Scientist: The target is an archaeal HTH gntR-type domain-containing protein, possibly just one domain of it: MTNHTLHDGLDLKKEILKLAEKKGKIVTTSEIATEFKISWNTAEKALLELTIDNKIERLKKAGVNLWILK

The starting binder is this nanobody: DVQLVESGGGLVQPGGSLRLSCAASGDTSRILLKGWYRQAPGKQRELVATILVNGILLYADSVKGRFTISRDNAKNTVYLQMNSLRPEDTAVYYCNAESLLRSGRIVEYWGQGTLVTVSS

The two are predicted to dock like this:
């Protein structure tokens, strides 16, 4: 597969959306970090970008962000 | 619309156990999560436990290790097993569900509550 230097954020965001669809349209930051072998902060940034793009919505429960695919 | 009915509340001594049930009916196919909240007199309603549709469990710190949320998908029922109960667990316990509508809106549904009293 090709190296993803300039496109890693776009590829990550697309892969997050695919995973959320597969997982019943809801994921956590920790789940994303674990699945894609990235830091929690990197996962959170991508999830916040998807929220800004109006692709997901954040819902906070028990101190944990739940990210819901629209 | 989703209807939620709680049961299983009652009076129990400190250290005892209770199991709460919440049966969901109606349009349950779009539920993202179900859970339990509680409200003690004079306090704000607080989250106790949540189970996500993908199986992830979340607990308030105050109940970790004592309470267990579980579900029976065939019965559209979620349970809260409460062990090692303390007087500070006294509250009305509410079942909650949140659904993702086709419009993209998330809506909340609430039961009427079941009272748990922990007292000697």
């Amino acid at each position: 597969m090709t190296n993803h230097t300039l496109h890693d954020g776009l590829d990550l965001k697309k892969e997050i959306l695919k995973l959320a669809e597969k997982k019943g349209k809801i994921v956590t930051t920790s789940e994303i970090a674990t699945e894609f072998k990235i830091s929690w902060n990197t996962a959170e940034k991508a999830l916040l970008e998807l929220t800004i793009d109006n692709k997901i919505e954040r819902l906070k429960k028990a101190g944990v962000n739940l990210w819901i695919l629209k | 619309d989703v209807q939620l009915v709680e049961s299983g509340g009652g009076l129990v001594q400190p250290g005892g156990s209770l199991r709460l049930s919440c049966a969901a009916s109606g349009d349950t196919s779009r539920i993202l999560l179900k859970g339990w909240y509680r409200q003690a007199p004079g306090k704000q309603r607080e989250l106790v436990a949540t189970i996500l549709v993908n199986g992830i469990l979340l607990y308030a710190d105050s109940v970790k290790g004592r309470f267990t949320i579980s579900r029976d998908n065939a019965k559209n029922t979620v349970y809260l097993q409460m062990n090692s109960l303390r007087p500070e667990d006294t509250a009305v316990y509410y079942c909650n569900a949140e659904s993702l509508l086709r419009s993209g809106r998330i809506v909340e549904y609430w039961g009427q509550g079941t009272l748990v009293t922990v007292s000697s």

How does it sit?

Colleague: Every structure and outcome here is computed, with nothing measured. Numbering is sequential along each chain. In the binder's CDR2, Leu52 rests on target Ile26 and Leu66, Leu58 on target Val64 and Leu66, and Ile56 on target Thr28 and Glu31. Binder Leu32, Leu100 and Ile106 gather around target Ile68. Target Lys61 meets binder Leu47, hydrogen-bonds to binder Tyr37 and forms a salt bridge with binder Glu98.

Scientist: What happens with the binder swaps Leu32→Val + Leu33→Glu + Ile56→Gln?

Colleague: They are predicted to be very harmful. In CDR1, Leu32 lies against target Ile68 and Leu33 skims a mostly hydrophobic patch, while Ile56 meets target Thr28 and Glu31. The variant cannot be placed reliably. Burying a charge may contribute, but no swap is isolated.

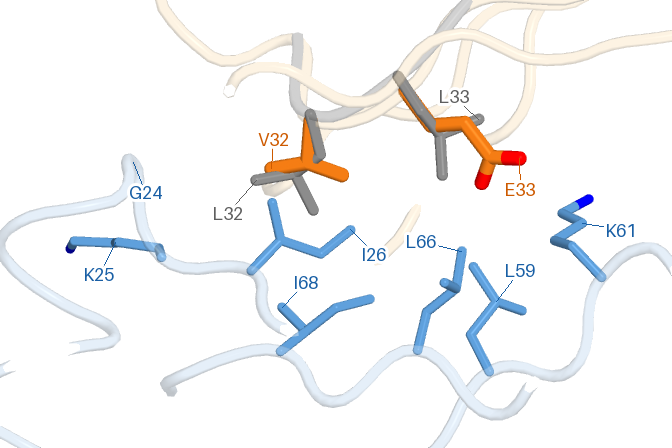
Leu32→Val and Leu33→Glu are overlaid on the earlier pose near target Ile26, Leu66 and Ile68, with old side chains gray, new ones orange and target residues blue. Here and below, any dashes link polar atoms that lie close in one sampled model; a bond that most other predictions lack is treated as absent in the text.

Scientist: And Leu58→Glu + Ile106→Thr?

Colleague: The modelled interaction gets much weaker, with no dependable pose. Leu58 covers target Val64 and Leu66, and CDR3's Ile106 meets target Glu57 and Ile68, so polar replacements plausibly spoil hydrophobic packing.

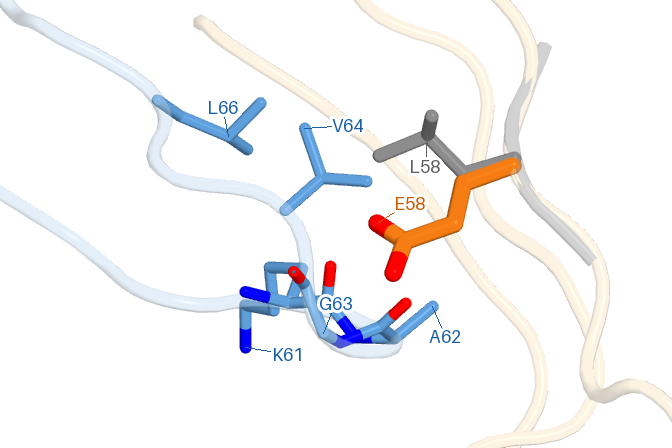
Leu58→Glu is overlaid on the earlier pose beside target Val64 and Leu66.

Scientist: What about Glu98→Leu + Ile106→Leu in CDR3?

Colleague: This variant comes out ahead in the prediction and becomes the incumbent. Leu98 gives up the salt bridge and only brushes target Leu59 and Ile68, but binder Glu108 now pairs with target Lys61. Leu106 still meets target Glu57 and Ile68. The gain may come from adding nonpolar surface while keeping a charge partner for the lysine.

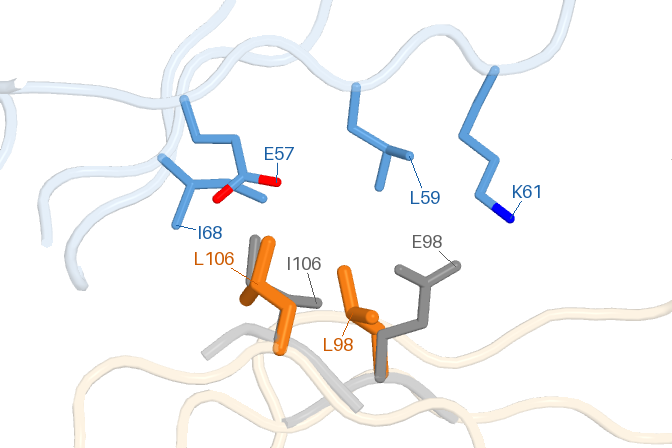
Glu98→Leu and Ile106→Leu appear with target Glu57, Leu59, Lys61 and Ile68.

Scientist: How does Asn54→Gly + Val107→Ala compare?

Colleague: It is predicted to be harmless but no better, so the incumbent stays. In CDR2, Asn54 leans on target Lys23 and hydrogen-bonds to the backbone of target Ile26, whereas glycine only grazes the lysine. Binder Ile56 also loses target Thr28, so these contacts seem dispensable. CDR3's position 107 has no steady contact either way.

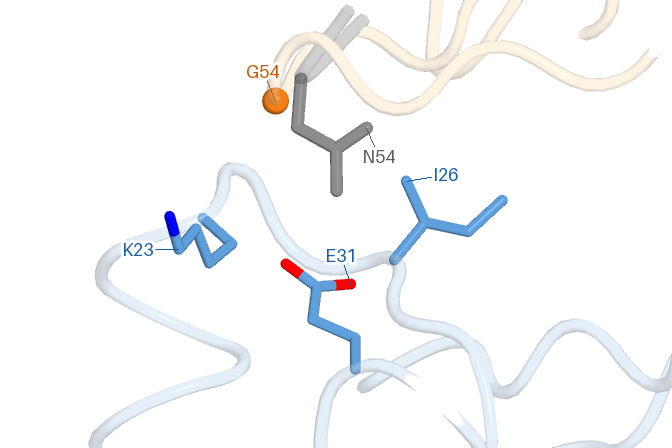
Asn54→Gly is shown near target Lys23, Ile26 and Glu31.

Scientist: And Lys34→Met + Asn54→Gly + Leu57→Ala?

Colleague: These are expected to enhance affinity, and all three join the incumbent. Gly54 again keeps just a light touch on target Lys23. Positions 34 in CDR1 and 57 in CDR2 make no steady target contact before or after, so contacts don't explain the gain. An effect on the binder's own conformation is possible.

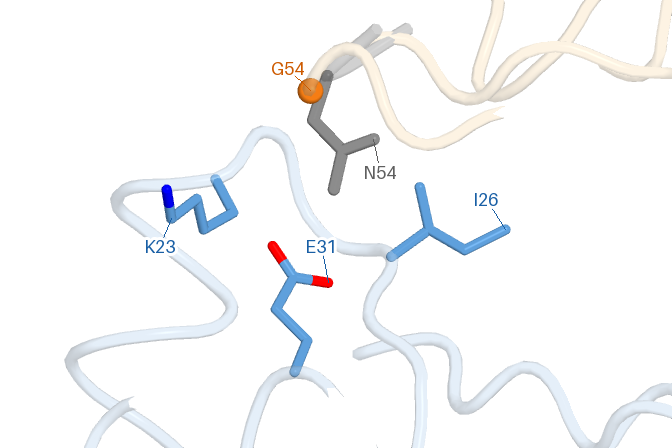
Asn54→Gly appears beside target Lys23, Ile26 and Glu31.

Scientist: What does Ile56→His + Leu58→Trp + Leu106→Val do?

Colleague: It is predicted to weaken binding greatly. In the incumbent, Ile56 meets target Glu31, Leu58 target Val64 and Leu66, and Leu106 target Ile68. Tryptophan may be too bulky and valine too short, though there is no trustworthy pose to confirm either.

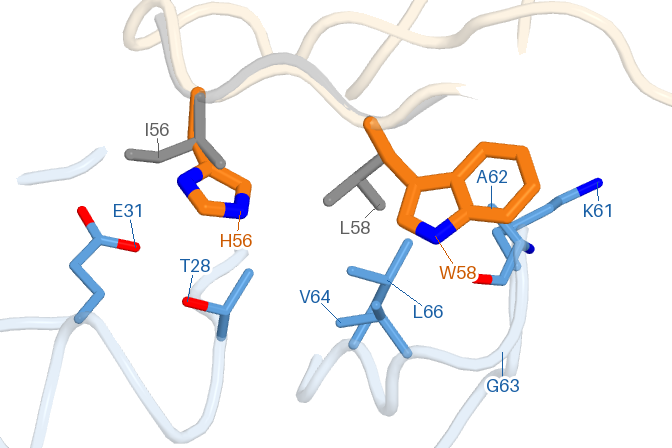
Leu58→Trp and Ile56→His are overlaid on the earlier pose near target Glu31, Val64 and Leu66.

Scientist: How about Leu52→Asp + Gly54→His in CDR2?

Colleague: That falls far behind in the prediction, and its placement is uncertain. Gly54 hardly reaches target Lys23, but Leu52 sits on target Ile26 and Leu66. Aspartate there would probably shed water without gaining a polar partner, though histidine may share the blame.

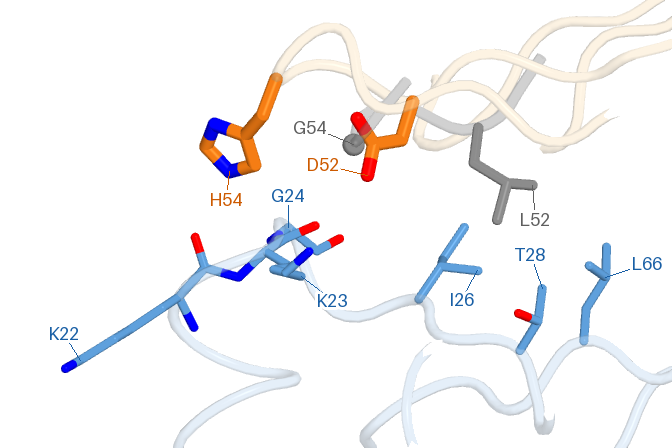
Leu52→Asp and Gly54→His are drawn with target Lys23, Ile26 and Leu66.

Scientist: And Gly54→Ser + Leu58→Thr + Leu98→Val?

Colleague: Expected affinity drops sharply, and no convincing pose emerges. Gly54 and Leu98 make only glancing contacts, whereas Leu58 lies against target Val64 and Leu66. That makes the shorter, more polar threonine a reasonable suspect.

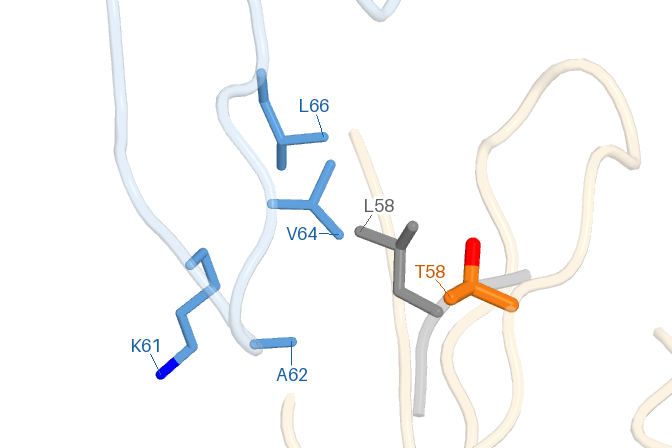
Leu58→Thr is shown beside target Val64 and Leu66.

Scientist: What of Val53→Arg + Ala57→Pro, both in CDR2?

Colleague: The modelled interaction gets weaker. Arg53 keeps valine's contact with target Gly24 and adds a hydrogen bond to its backbone, while binder Leu33 settles against target Lys61. Position 57 still has no steady contact. These contacts don't account for the loss, but proline may strain the binder's backbone.

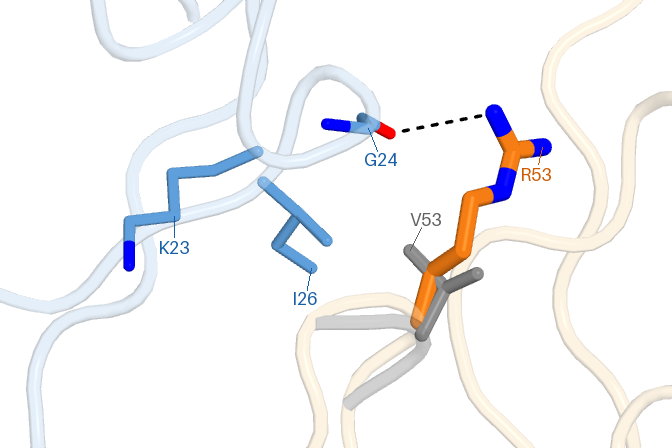
Val53→Arg appears with target Lys23, Gly24 and Ile26.

Scientist: How does Leu58→Asp + Leu98→Phe fare?

Colleague: The pair is predicted to be very harmful, leaving the pose unresolved. Aspartate would bring a charge to target Val64 and Leu66, while phenylalanine might crowd the place where Leu98 brushes target Leu59 and Ile68.

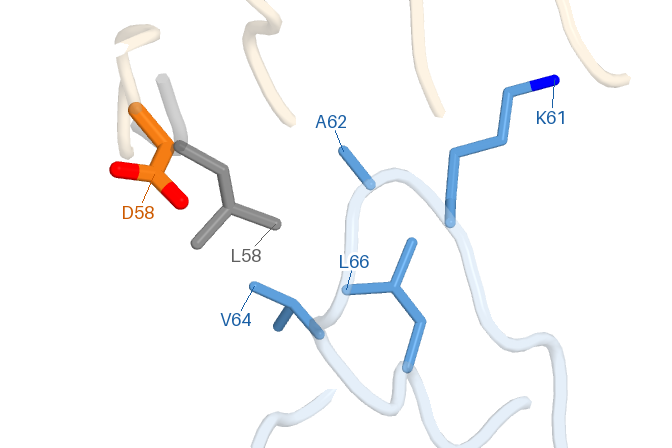
Leu58→Asp is drawn near target Val64 and Leu66.

Scientist: And Leu58→Phe + Glu108→Gln?

Colleague: They are expected to reduce affinity greatly. Phe58 keeps target Leu66 but loses target Val64, suggesting that shape matters as well as hydrophobicity. In CDR3, neutral Gln108 loses the salt bridge to target Lys61. Binder Leu33 gains contact with that lysine, apparently without compensating.

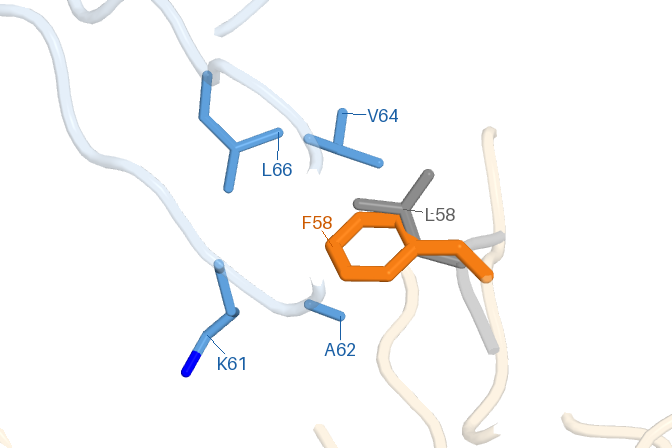
Leu58→Phe appears among target Lys61, Ala62, Val64 and Leu66.

Scientist: What about Leu58→Arg + Leu106→Asn?

Colleague: This variant comes out far behind in the prediction and has no reliable placement. Leu58 covers target Val64 and Leu66, and Leu106 covers target Ile68. Those side chains offer no hydrogen bonds, so a charge and an amide are probably poor substitutes.

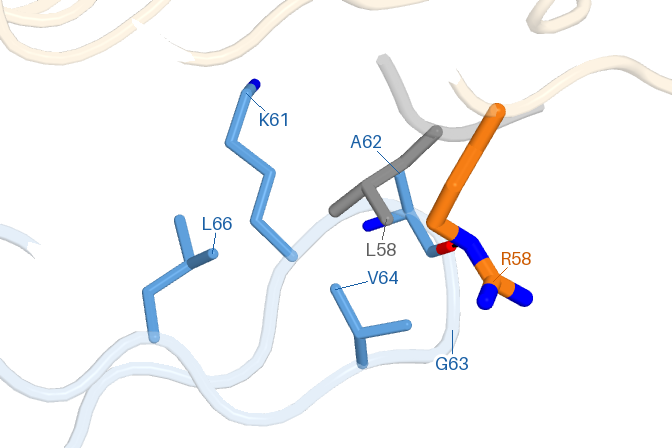
Leu58→Arg is shown with target Lys61, Val64 and Leu66.

Scientist: And Ile56→Gln + Leu100→Asp?

Colleague: That is predicted to weaken binding. Gln56 still lies against target Glu31, and binder Leu52 gains target Val27. In CDR3, Leu100 skims target Lys25, Ile68 and Leu69, but aspartate grazes only the lysine, and binder Gly104 loses its backbone hydrogen bond to target Lys70. The cost may therefore lie in CDR3.

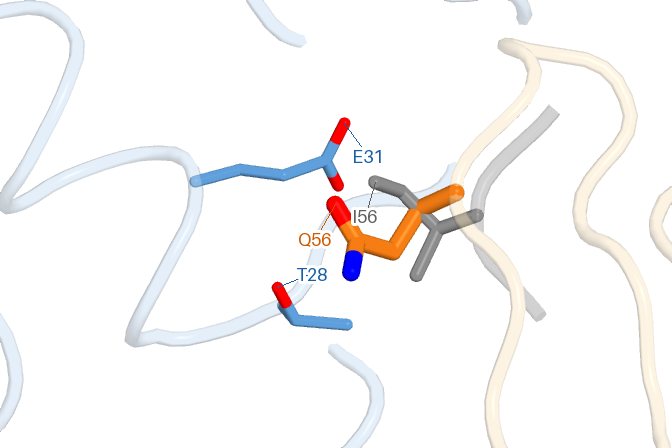
Ile56→Gln appears beside target Thr28 and Glu31.

Scientist: What happens with Gly54→Asp + Leu106→Ile + Glu108→Arg?

Colleague: The modelled interaction gets far weaker, and the binder sits differently. Position 54 leaves target Lys23 to form a salt bridge with target Lys61, and position 106 moves from target Ile68 to Thr28. Arg108 pairs with target Glu31 and hydrogen-bonds to the backbone of target Ile26. Reversing the charge that faces target Lys61 may upset the original arrangement, and new salt bridges need not mean a better interface.

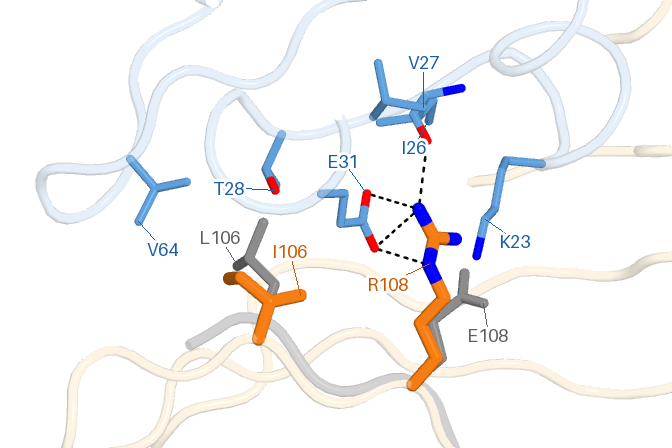
Glu108→Arg and Leu106→Ile appear near target Ile26, Thr28 and Glu31, with the old binder overlaid on the new pose.

Scientist: How about Leu52→Pro + Tyr59→Trp + Leu100→Glu?

Colleague: A large loss of affinity is expected. Pro52 keeps target Ile26 but loses target Leu66, and CDR2's Trp59 lacks tyrosine's faint contact with target Ala62. Glu100 gains a salt bridge to target Lys25, and binder Leu33 meets target Leu66. However, binder Leu32, Val53 and Gly104 lose target Ile68, Gly24 and Lys70 respectively, suggesting disruption across all three loops.

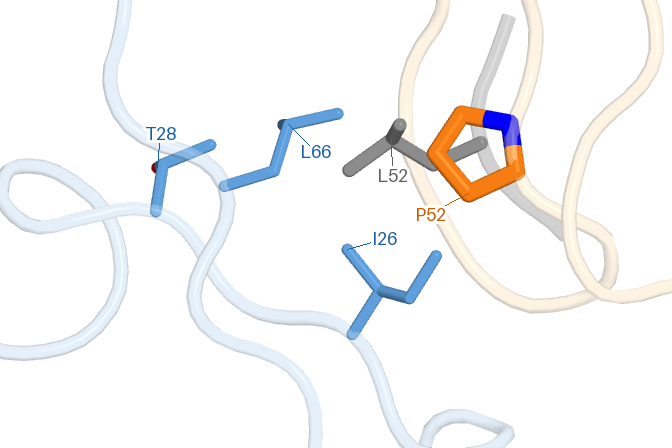
Leu52→Pro is drawn with target Ile26, Thr28 and Leu66.

Scientist: And Leu58→Val + Gly104→Trp + Glu108→Asp?

Colleague: Together they are predicted to be very harmful. Val58 reaches target Val64 but not Leu66. Trp104 rests against target Lys70 in place of glycine's backbone hydrogen bond, and Asp108 loses the salt bridge to target Lys61, although binder Leu52 gains target Val27. Valine and aspartate preserve the chemistry but may lack the reach.

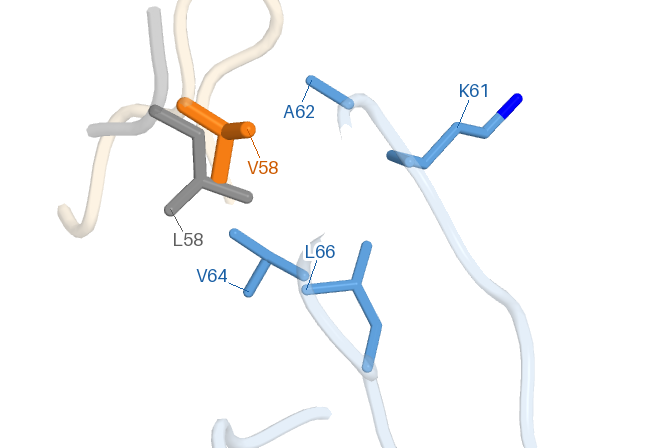
Leu58→Val is shown beside target Val64 and Leu66.

Scientist: Which design is best overall?

Colleague: The incumbent carrying Lys34→Met + Asn54→Gly + Leu57→Ala + Glu98→Leu + Ile106→Leu comes out far ahead of the start in the prediction, with moderate confidence in its interface. Its sequence is: DVQLVESGGGLVQPGGSLRLSCAASGDTSRILLMGWYRQAPGKQRELVATILVGGIALYADSVKGRFTISRDNAKNTVYLQMNSLRPEDTAVYYCNALSLLRSGRLVEYWGQGTLVTVSS

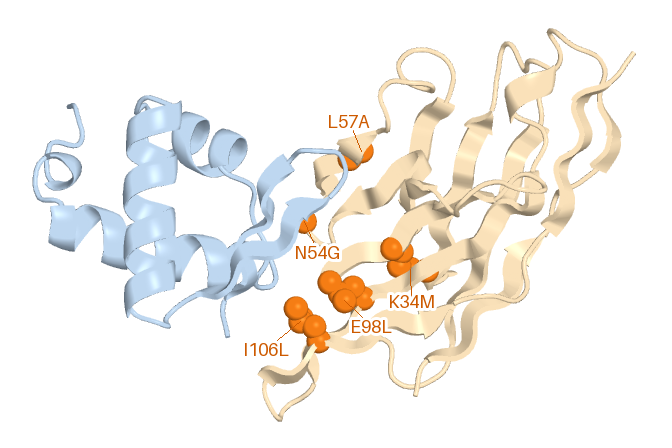
The whole final complex shows the target in pale blue and the binder in pale orange, with side chains changed from the start as orange spheres.

Scientist: What does this target want from a binder?

Colleague: The predictions favor well-fitted aliphatic side chains on its hydrophobic surface: binder Leu58 on target Val64 and Leu66, Leu52 on target Ile26 and Leu66, Leu32 on target Ile26 and Ile68, and Leu106 on target Ile68. Every variant replacing Leu58 falls far behind, although each carries other swaps too.

They also favor surrounding target Lys61 with the binder's framework residues Tyr37 and Leu47 and a glutamate at 108, which offers both charge and reach while position 98 is leucine. Binder Val53, Ile56 and the backbone of Gly104 support the interface, and position 54 can be glycine.

The predictions argue against polar or charged replacements for the packing leucines, larger or shorter side chains at 58, proline at 52 or 57, and neutralizing, shortening or reversing Glu108. Since the swaps come in groups, each of these preferences remains an inference.